A phenylalanine sits on a helix of the target, a Rap1a/Tai family immunity protein from Aeromonas, among methionine, valine and leucine side chains. Loops bearing charged and polar residues border this nonpolar patch, which a helical minibinder of 80 residues covers. All structures and outcomes here come from computational prediction, not measurement.

Target sequence: MNTVNNLLAGSMLFLGALFPFTASAAFYSGNDLIEVCESTKSDPVYFQKSSECRAYIAGVYDSFTGYEFCPPQDVTMGQVVKIAKKYISNNPELTHKQAMVLVLSSLIDAFPCKKNN

Starting binder: SLMAFLLNDKGRIEFIEKTRRLFRKYGIDEKDENEVEGLLLELGLFLKARGVDTRKDPEDPEYARRIREEFAEFLRRRAA

Computed backbone of the complex, before any changes:
């Protein structure tokens, strides 16, 4: 493991000196996202994995909402997470792609924006 | 949306064909789908920061030309 933030290293410990991010390590795939999003409560690190899952999906949501997809005001983050997980579950042939592409695609599909004139 | 068009196979291929000179200039391997898709995601964030409305019709010629001009600027800044 390089200087990359991982769930086992803990984000707070990892960020003690810098605001580091995953360097040139392998890209974060849909399969990596499944690993953290499909954990069960019997997993010793369930809390960490579940938090990583929500944080990743929330990050994509916040980056593109109102630009690439247009959710109604009452949509909750819990609903957003479920949409992304369902999309990945329903499209196993795509899970090798970057996780961000899959999450973004799921939200564009669920909440298309109206065209502007 | 623009990203829906660009991340679709047809839209991506058309965009690459229209911007192949830029791909060569900046050494981007158009056959590396993961690299290209990642680059297009970064372009989407760049366009948001530039205030470009990505809900317009990606096949409108004037808009498409504007997006390709923004892509050239994005690559120039990225290489600097």
């Amino acid at each position: 493991m390089n200087t990359v933030n991982n769930l086992l290293a803990g984000s707070m410990l990892f960020l003690g000196a810098l605001f580091p991010f995953t360097a040139s390590a392998a890209f974060y795939s849909g399969n990596d996202l499944i690993e953290v999003c499909e954990s069960t409560k019997s997993d010793p690190v369930y809390f960490q994995k579940s938090s990583e899952c929500r944080a990743y999906i929330a990050g994509v949501y916040d980056s593109f909402t109102g630009y690439e997809f247009c959710p109604p005001q009452d949509v909750t983050m819990g609903q957003v997470v479920k949409i992304a997980k369902k999309y990945i579950s329903n499209n196993p042939e795509l899970t090798h792609k970057q996780a961000m592409v899959l999450v973004l695609s799921s939200l564009i599909d669920a909440f298309p924006c109206k065209k502007n004139n | 949306s623009l990203m829906a068009f660009l991340l679709n196979d047809k839209g991506r291929i058309e965009f690459i064909e229209k911007t192949r000179r830029l791909f060569r200039k900046y050494g981007i391997d158009e056959k590396d789908e993961n690299e290209v898709e990642g680059l297009l995601l970064e372009l989407g964030l760049f366009l948001k920061a530039r205030g470009v409305d990505t809900r317009k019709d990606p096949e409108d010629p004037e808009y498409a030309r504007r997006i390709r001009e923004e892509f050239a600027e994005f690559l120039r800044r990225r290489a600097a």

Each variant is built on the best design so far and compared with it. Edits always name binder residues.

## S1R/G38H

Binder S1, at the N-terminus, hydrogen-bonds to target E68, while G38 in helix 3 grazes target Q98. Following S1R/G38H, the complex is predicted to be less stable. No reliable pose emerges. Either larger side chain might crowd the interface, and both edits are dropped.

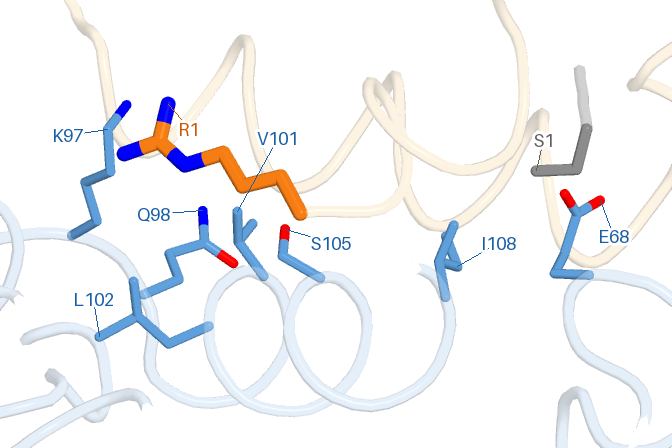
S1R overlaid on the earlier pose near target E68, K97 and Q98, with the old side chain gray, the new one orange and target residues blue. These views use one predicted model apiece and draw its polar contacts as dashes; the text goes by what most predictions agree on, which may be fewer bonds.

## M3D/K48R

Binder M3 rests against target E68 and L104. K48, in helix 3, hydrogen-bonds to the backbone of target S63 and lies against Y67. The predicted outcome of M3D/K48R for engagement is a loss, and the binder's placement becomes uncertain. Aspartate may suit the acidic E68 and nonpolar L104 poorly, though arginine could also be responsible. Neither is kept.

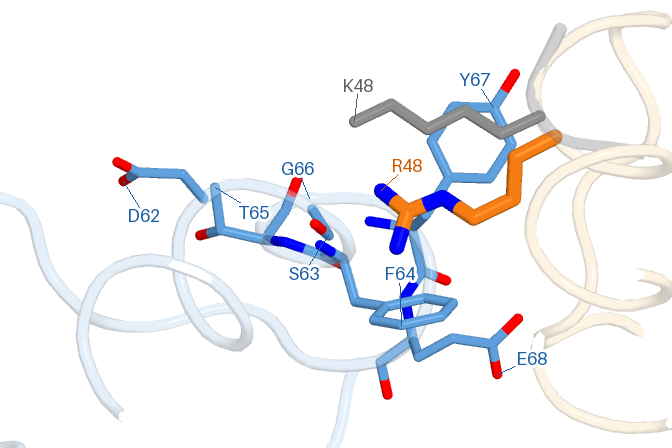
K48R overlaid on the earlier pose, near target S63, F64 and Y67.

## T19N/E37D

Binder T19 in helix 2 has no lasting target contact, whereas E37 in helix 3 forms a salt bridge with target K97. Carrying T19N/E37D, the binder is expected to bind better. N19 stays clear of the target, while D37 keeps the bridge and also meets V101. Binder E33 now pairs with K97 too, although N34 leaves target F27. The shorter acid may permit a closer fit, but its effect is not isolated. Both edits carry forward.

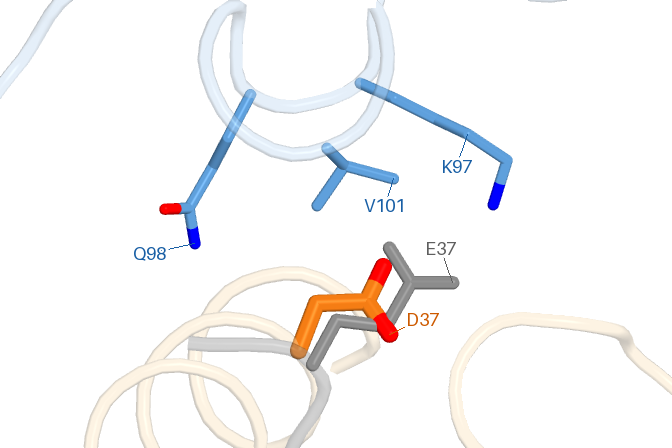
E37D beside target K97, Q98 and V101.

## D37K/K48R

Binder D37 pairs with target K97 and touches V101, and K48 holds the S63 backbone and Y67. D37K/K48R is predicted to impair binding severely, leaving no dependable pose. Lysine at 37 would turn attraction to K97 into repulsion, although the arginine may contribute. Both edits are discarded.

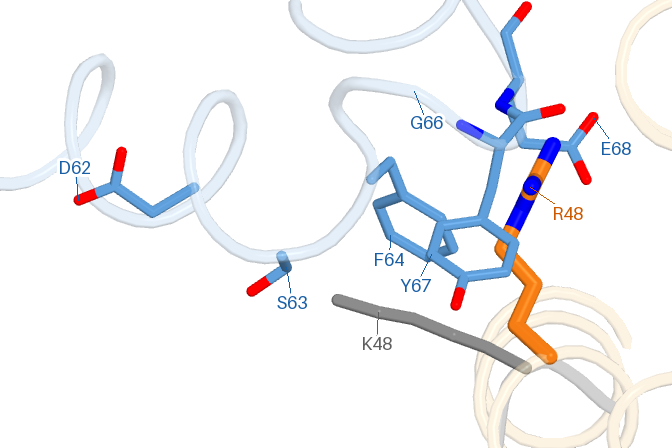
K48R overlaid on the earlier pose, near target D62, S63 and Y67.

## K48L

Binder K48 offers a hydrogen bond to the target's S63 backbone and a hydrocarbon stem to Y67. When K48L is modeled, the complex is greatly destabilized, and its arrangement is unresolved. Leucine is shorter and has no side-chain donor, which suggests that nonpolar contact alone is insufficient here. Lysine stays.

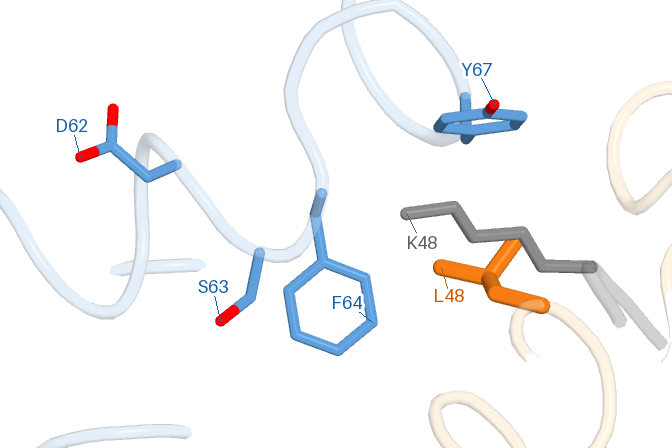
K48L near target D62, S63, F64 and Y67.

## D9S/E33R/L45F/R55L

On the binder, D9 lightly touches target K97, E33 forms a salt bridge with it, and L45 rests on target F64. Loop residue R55 lies against target C113 and shares a backbone hydrogen bond with N116. Following D9S/E33R/L45F/R55L, the computed complex is much less stable and has no trustworthy pose. Losing acids near K97 is one plausible cause among several. None of the edits is retained.

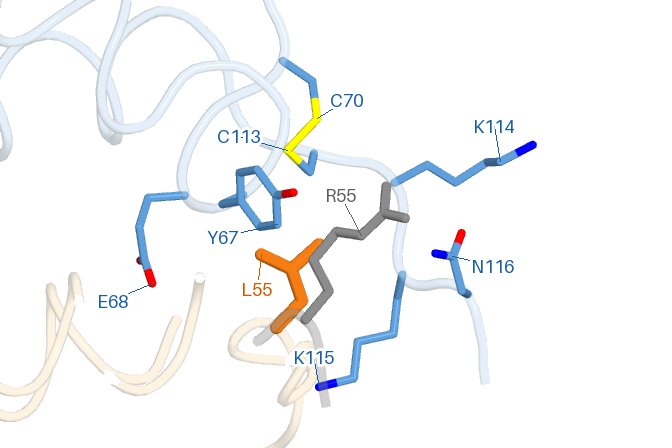
R55L near target C113, K114, K115 and N116.

## R55F

Binder R55 meets C113 and N116, near the target's C-terminus. The modeled outcome of R55F is a loss of engagement, with the binder's position left in doubt. A rigid nonpolar ring may be ill suited to this largely polar stretch. The edit is dropped.

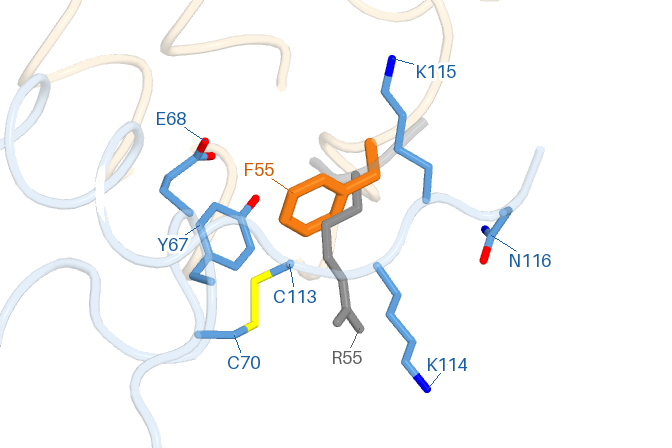
R55F near target Y67, C113 and N116.

## L41Y

Binder L41, in helix 3, sits against target M100 and V101. Carrying L41Y, the binder is predicted to bind far better. Tyrosine keeps M100 and exchanges V101 for F64 and L104, so its long, flat ring probably spans the nonpolar patch more fully. Elsewhere, binder N34 regains target F27, and R55 adds contacts with target N116 and the G66 backbone. This becomes the best design so far.

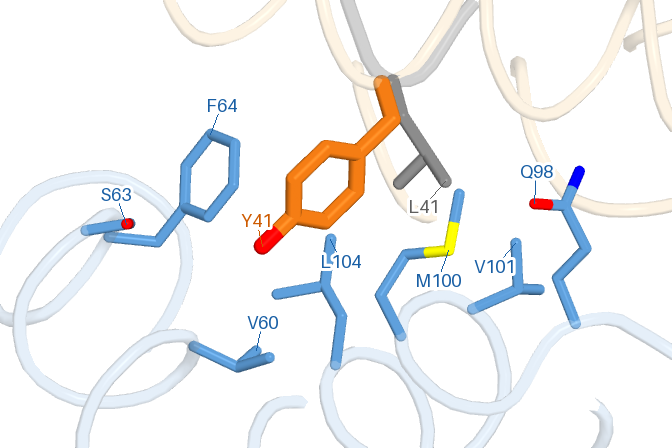
L41Y among target F64, M100, V101 and L104.

## L7M

Binder L7, in helix 1, leans on target V101. L7M probably impairs binding, according to the prediction. Methionine touches the same valine, so the contacts do not explain the decline. Leucine remains for now.

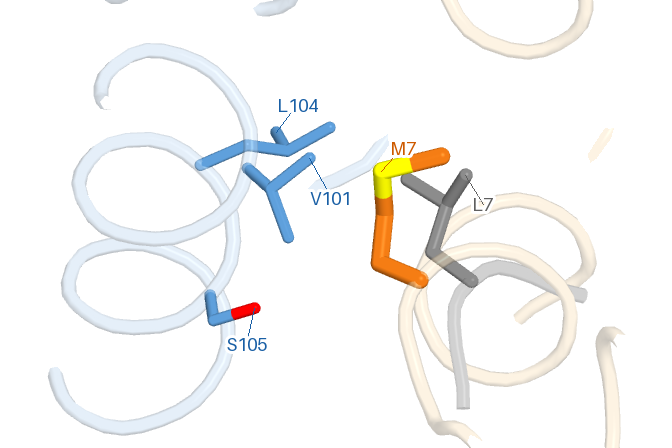
L7M near target V101, L104 and S105.

## L7M/I16V/G38S/R55N

Binder L7 touches target V101, I16 has no persistent target contact, and G38 skims target Q98 and M100. R55 engages target G66, C113 and N116. When L7M/I16V/G38S/R55N is modeled, the complex is stabilized.

M7 now reaches L104 as well as V101, and V16 remains off the interface. S38 hydrogen-bonds to Q98, while N55 trades the arginine's contacts for a hydrogen bond to the target's K114 backbone. Since L7M alone was unfavorable, these polar contacts are plausible sources of the gain, though neither is tested separately. All four edits carry forward.

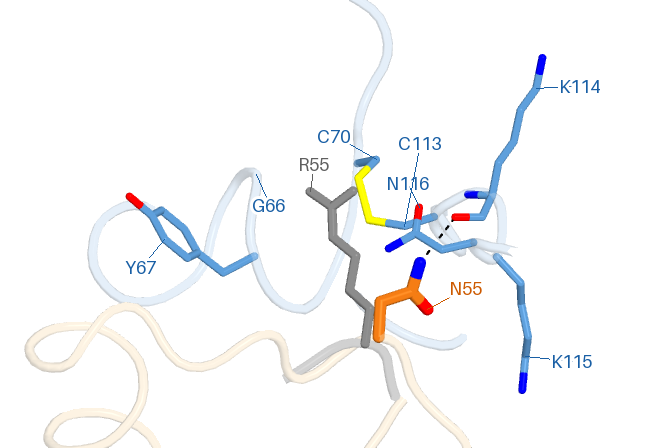
R55N near target G66, C113, K114 and N116.

## E33L/D53L

Binder E33 now only brushes target K97, and loop residue D53 hydrogen-bonds to target N116. Following E33L/D53L, the complex is predicted to be less stable. L33 makes no sustained contact, while L53 settles against target F64, Y67 and E68. The binder loses its D9 salt bridge to K97 and its T54 hydrogen bond to E68, and R12 moves away from the like-charged K97. The new packing seemingly fails to repay the lost polar bonds, and both edits are dropped.

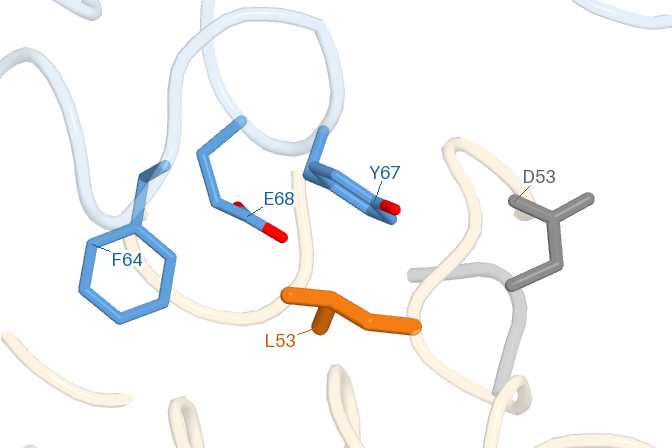
D53L near target F64, Y67 and E68, with the old binder overlaid on the new pose.

## Y63F

Binder Y63, in helix 4, makes no regular contact with the target. The computed outcome of Y63F for engagement is an improvement. Phenylalanine also stays off the interface, so the contacts offer no explanation, although removing the hydroxyl might alter the binder's own packing. The edit is kept.

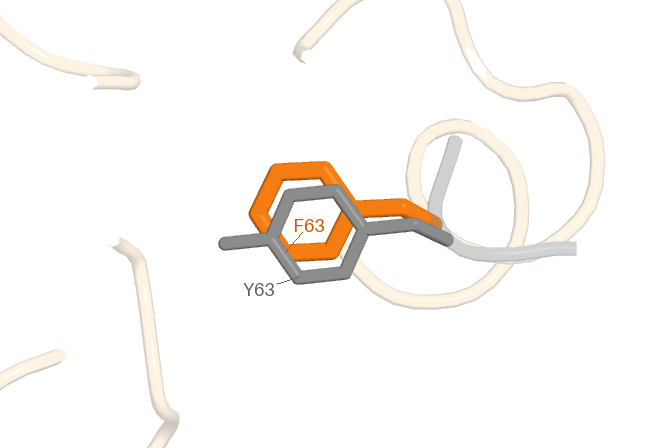
Y63F, with no target residue close enough to be drawn.

## S1Y/S38V

Binder S1 hydrogen-bonds to target E68, and S38 to target Q98. Carrying S1Y/S38V, the binder is expected to bind much worse. Y1 merely grazes E68, while V38 presses against target A26, Q98 and M100 without a hydrogen bond. Small hydroxyl side chains may suit these polar partners better than added bulk, but the two effects cannot be separated. Both serines stay.

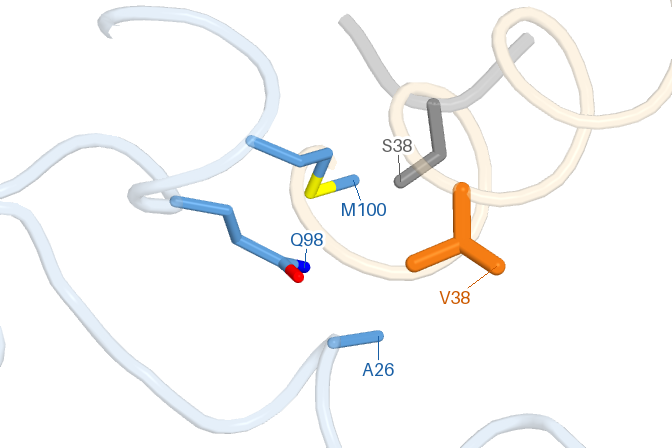
S38V beside target A26, Q98 and M100.

## E35D/V52A

Binder E35 in helix 3 has no steady partner on the target, and loop residue V52 hydrogen-bonds through its backbone to target Y67. E35D/V52A probably weakens the modeled binding. A52 preserves that bond and D35 stays off the interface, leaving the loss unexplained by contacts. Neither edit is adopted.

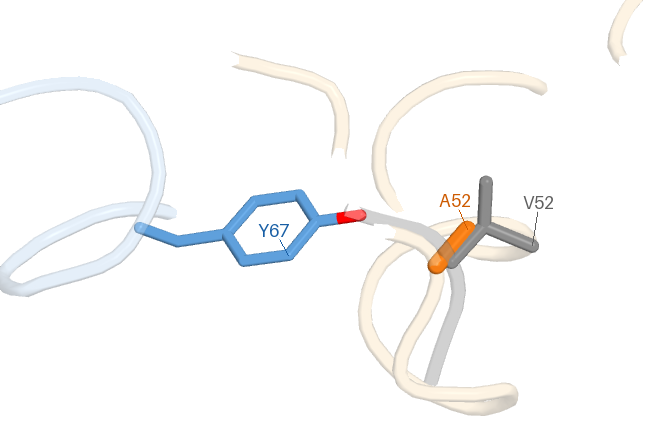
V52A beside target Y67.

## Y41I

Binder Y41 spans target F64, M100 and L104. When Y41I is modeled, the complex is strongly destabilized. Isoleucine retains F64 and M100 but misses L104, which binder M7 touches instead. Binder M3 also loses target F64, A4 loses I108, and D37 loses its bridge to K97. Like the original leucine, isoleucine seems too short to cover the patch, and here the surrounding interface loosens too. Tyrosine stays.

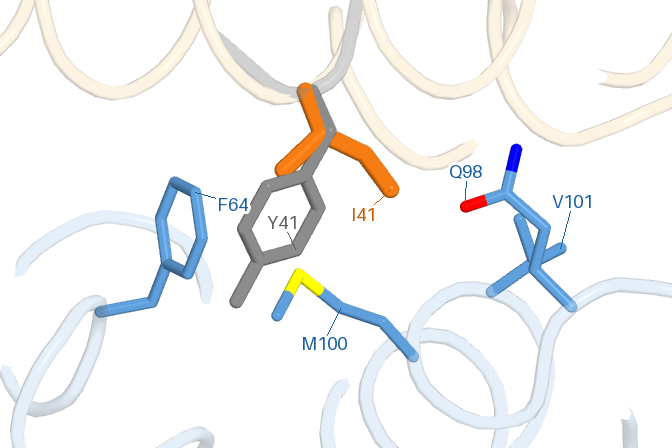
Y41I near target F64, M100 and V101, with the old binder overlaid on the new pose.

## L2H/M7S/N34D/K48Q

Binder L2 skirts target E68, and M7 rests on V101. N34 touches target F27 and Q98, bonding to the latter through its backbone, while K48 engages S63 and Y67. Following L2H/M7S/N34D/K48Q, the predicted complex is far less stable, with no credible pose. Losing the nonpolar side chain at 7 or the charge at 48 could each matter, but no single cause is established. All four edits are discarded.

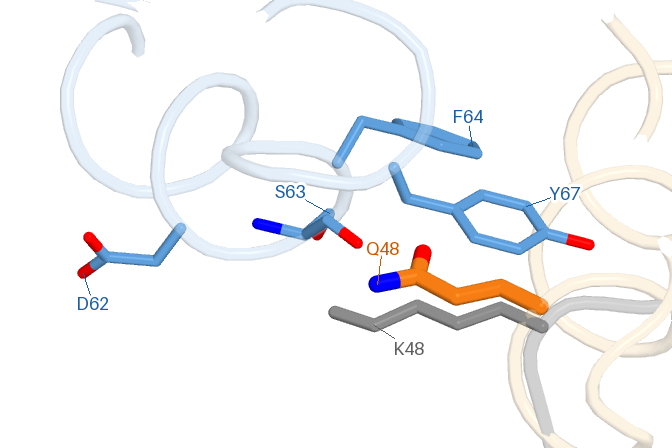
K48Q overlaid on the earlier pose, near target S63, F64 and Y67.

## G44R

Binder G44, on the same face of helix 3 as Y41 and K48, makes glancing contact with target F64 and Y67. The predicted outcome of G44R is a large loss of engagement, and the pose becomes indeterminate. Glycine probably lets the helix approach these rings closely, leaving no room for a long, charged side chain. Glycine stays.

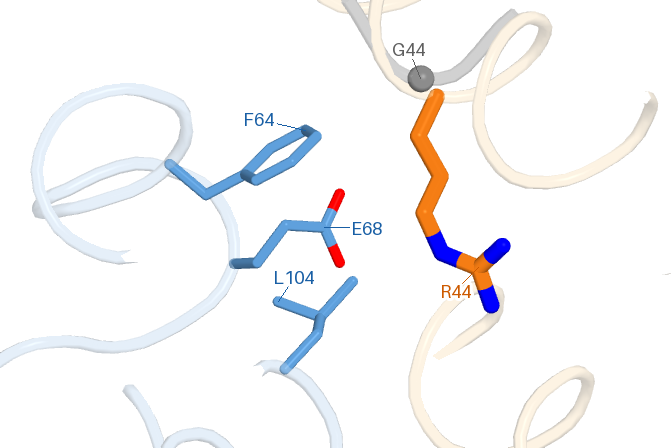
G44R near target F64, E68 and L104.

## What the predictions favor

The best design overall is the variant that introduced Y63F, carrying L7M/I16V/T19N/E37D/G38S/L41Y/R55N/Y63F relative to the start. It is predicted to bind far better than the starting binder, and its interface is modeled with confidence.

Final binder: SLMAFLMNDKGRIEFVEKNRRLFRKYGIDEKDENEVDSLLYELGLFLKARGVDTNKDPEDPEFARRIREEFAEFLRRRAA

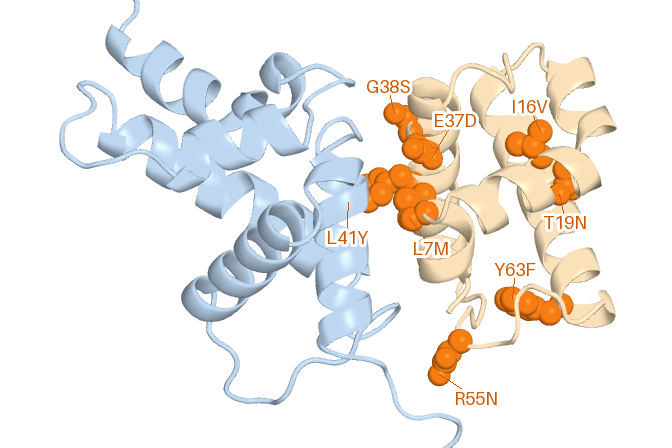
The whole final complex, with the target pale blue, the binder pale orange and side chains that differ from the start as orange spheres.

Single edits give the clearest guidance. The predictions favor tyrosine at binder position 41, spanning target F64, M100 and L104, over leucine or isoleucine. They favor glycine over arginine at 44, and lysine at 48, where it reaches the target's S63 backbone and Y67. Every variant that replaces this lysine fares worse, though only leucine is tried alone. Around this center, nonpolar binder residues M3, A4, M7 and L45 cover target F64, V101, L104 and I108.

At the rim, where the evidence comes mostly from combined edits, the predictions favor polar partners. Binder acids at 9 and 37 face target K97, serine at 38 meets Q98, and S1 and T54 bond to E68. Binder N34 lies against target F27 and Q98, and N55 reaches the K114 backbone. The predictions argue against added positive charge facing K97, bulk at 44, and nonpolar replacements for the polar side chains at 48 and 55.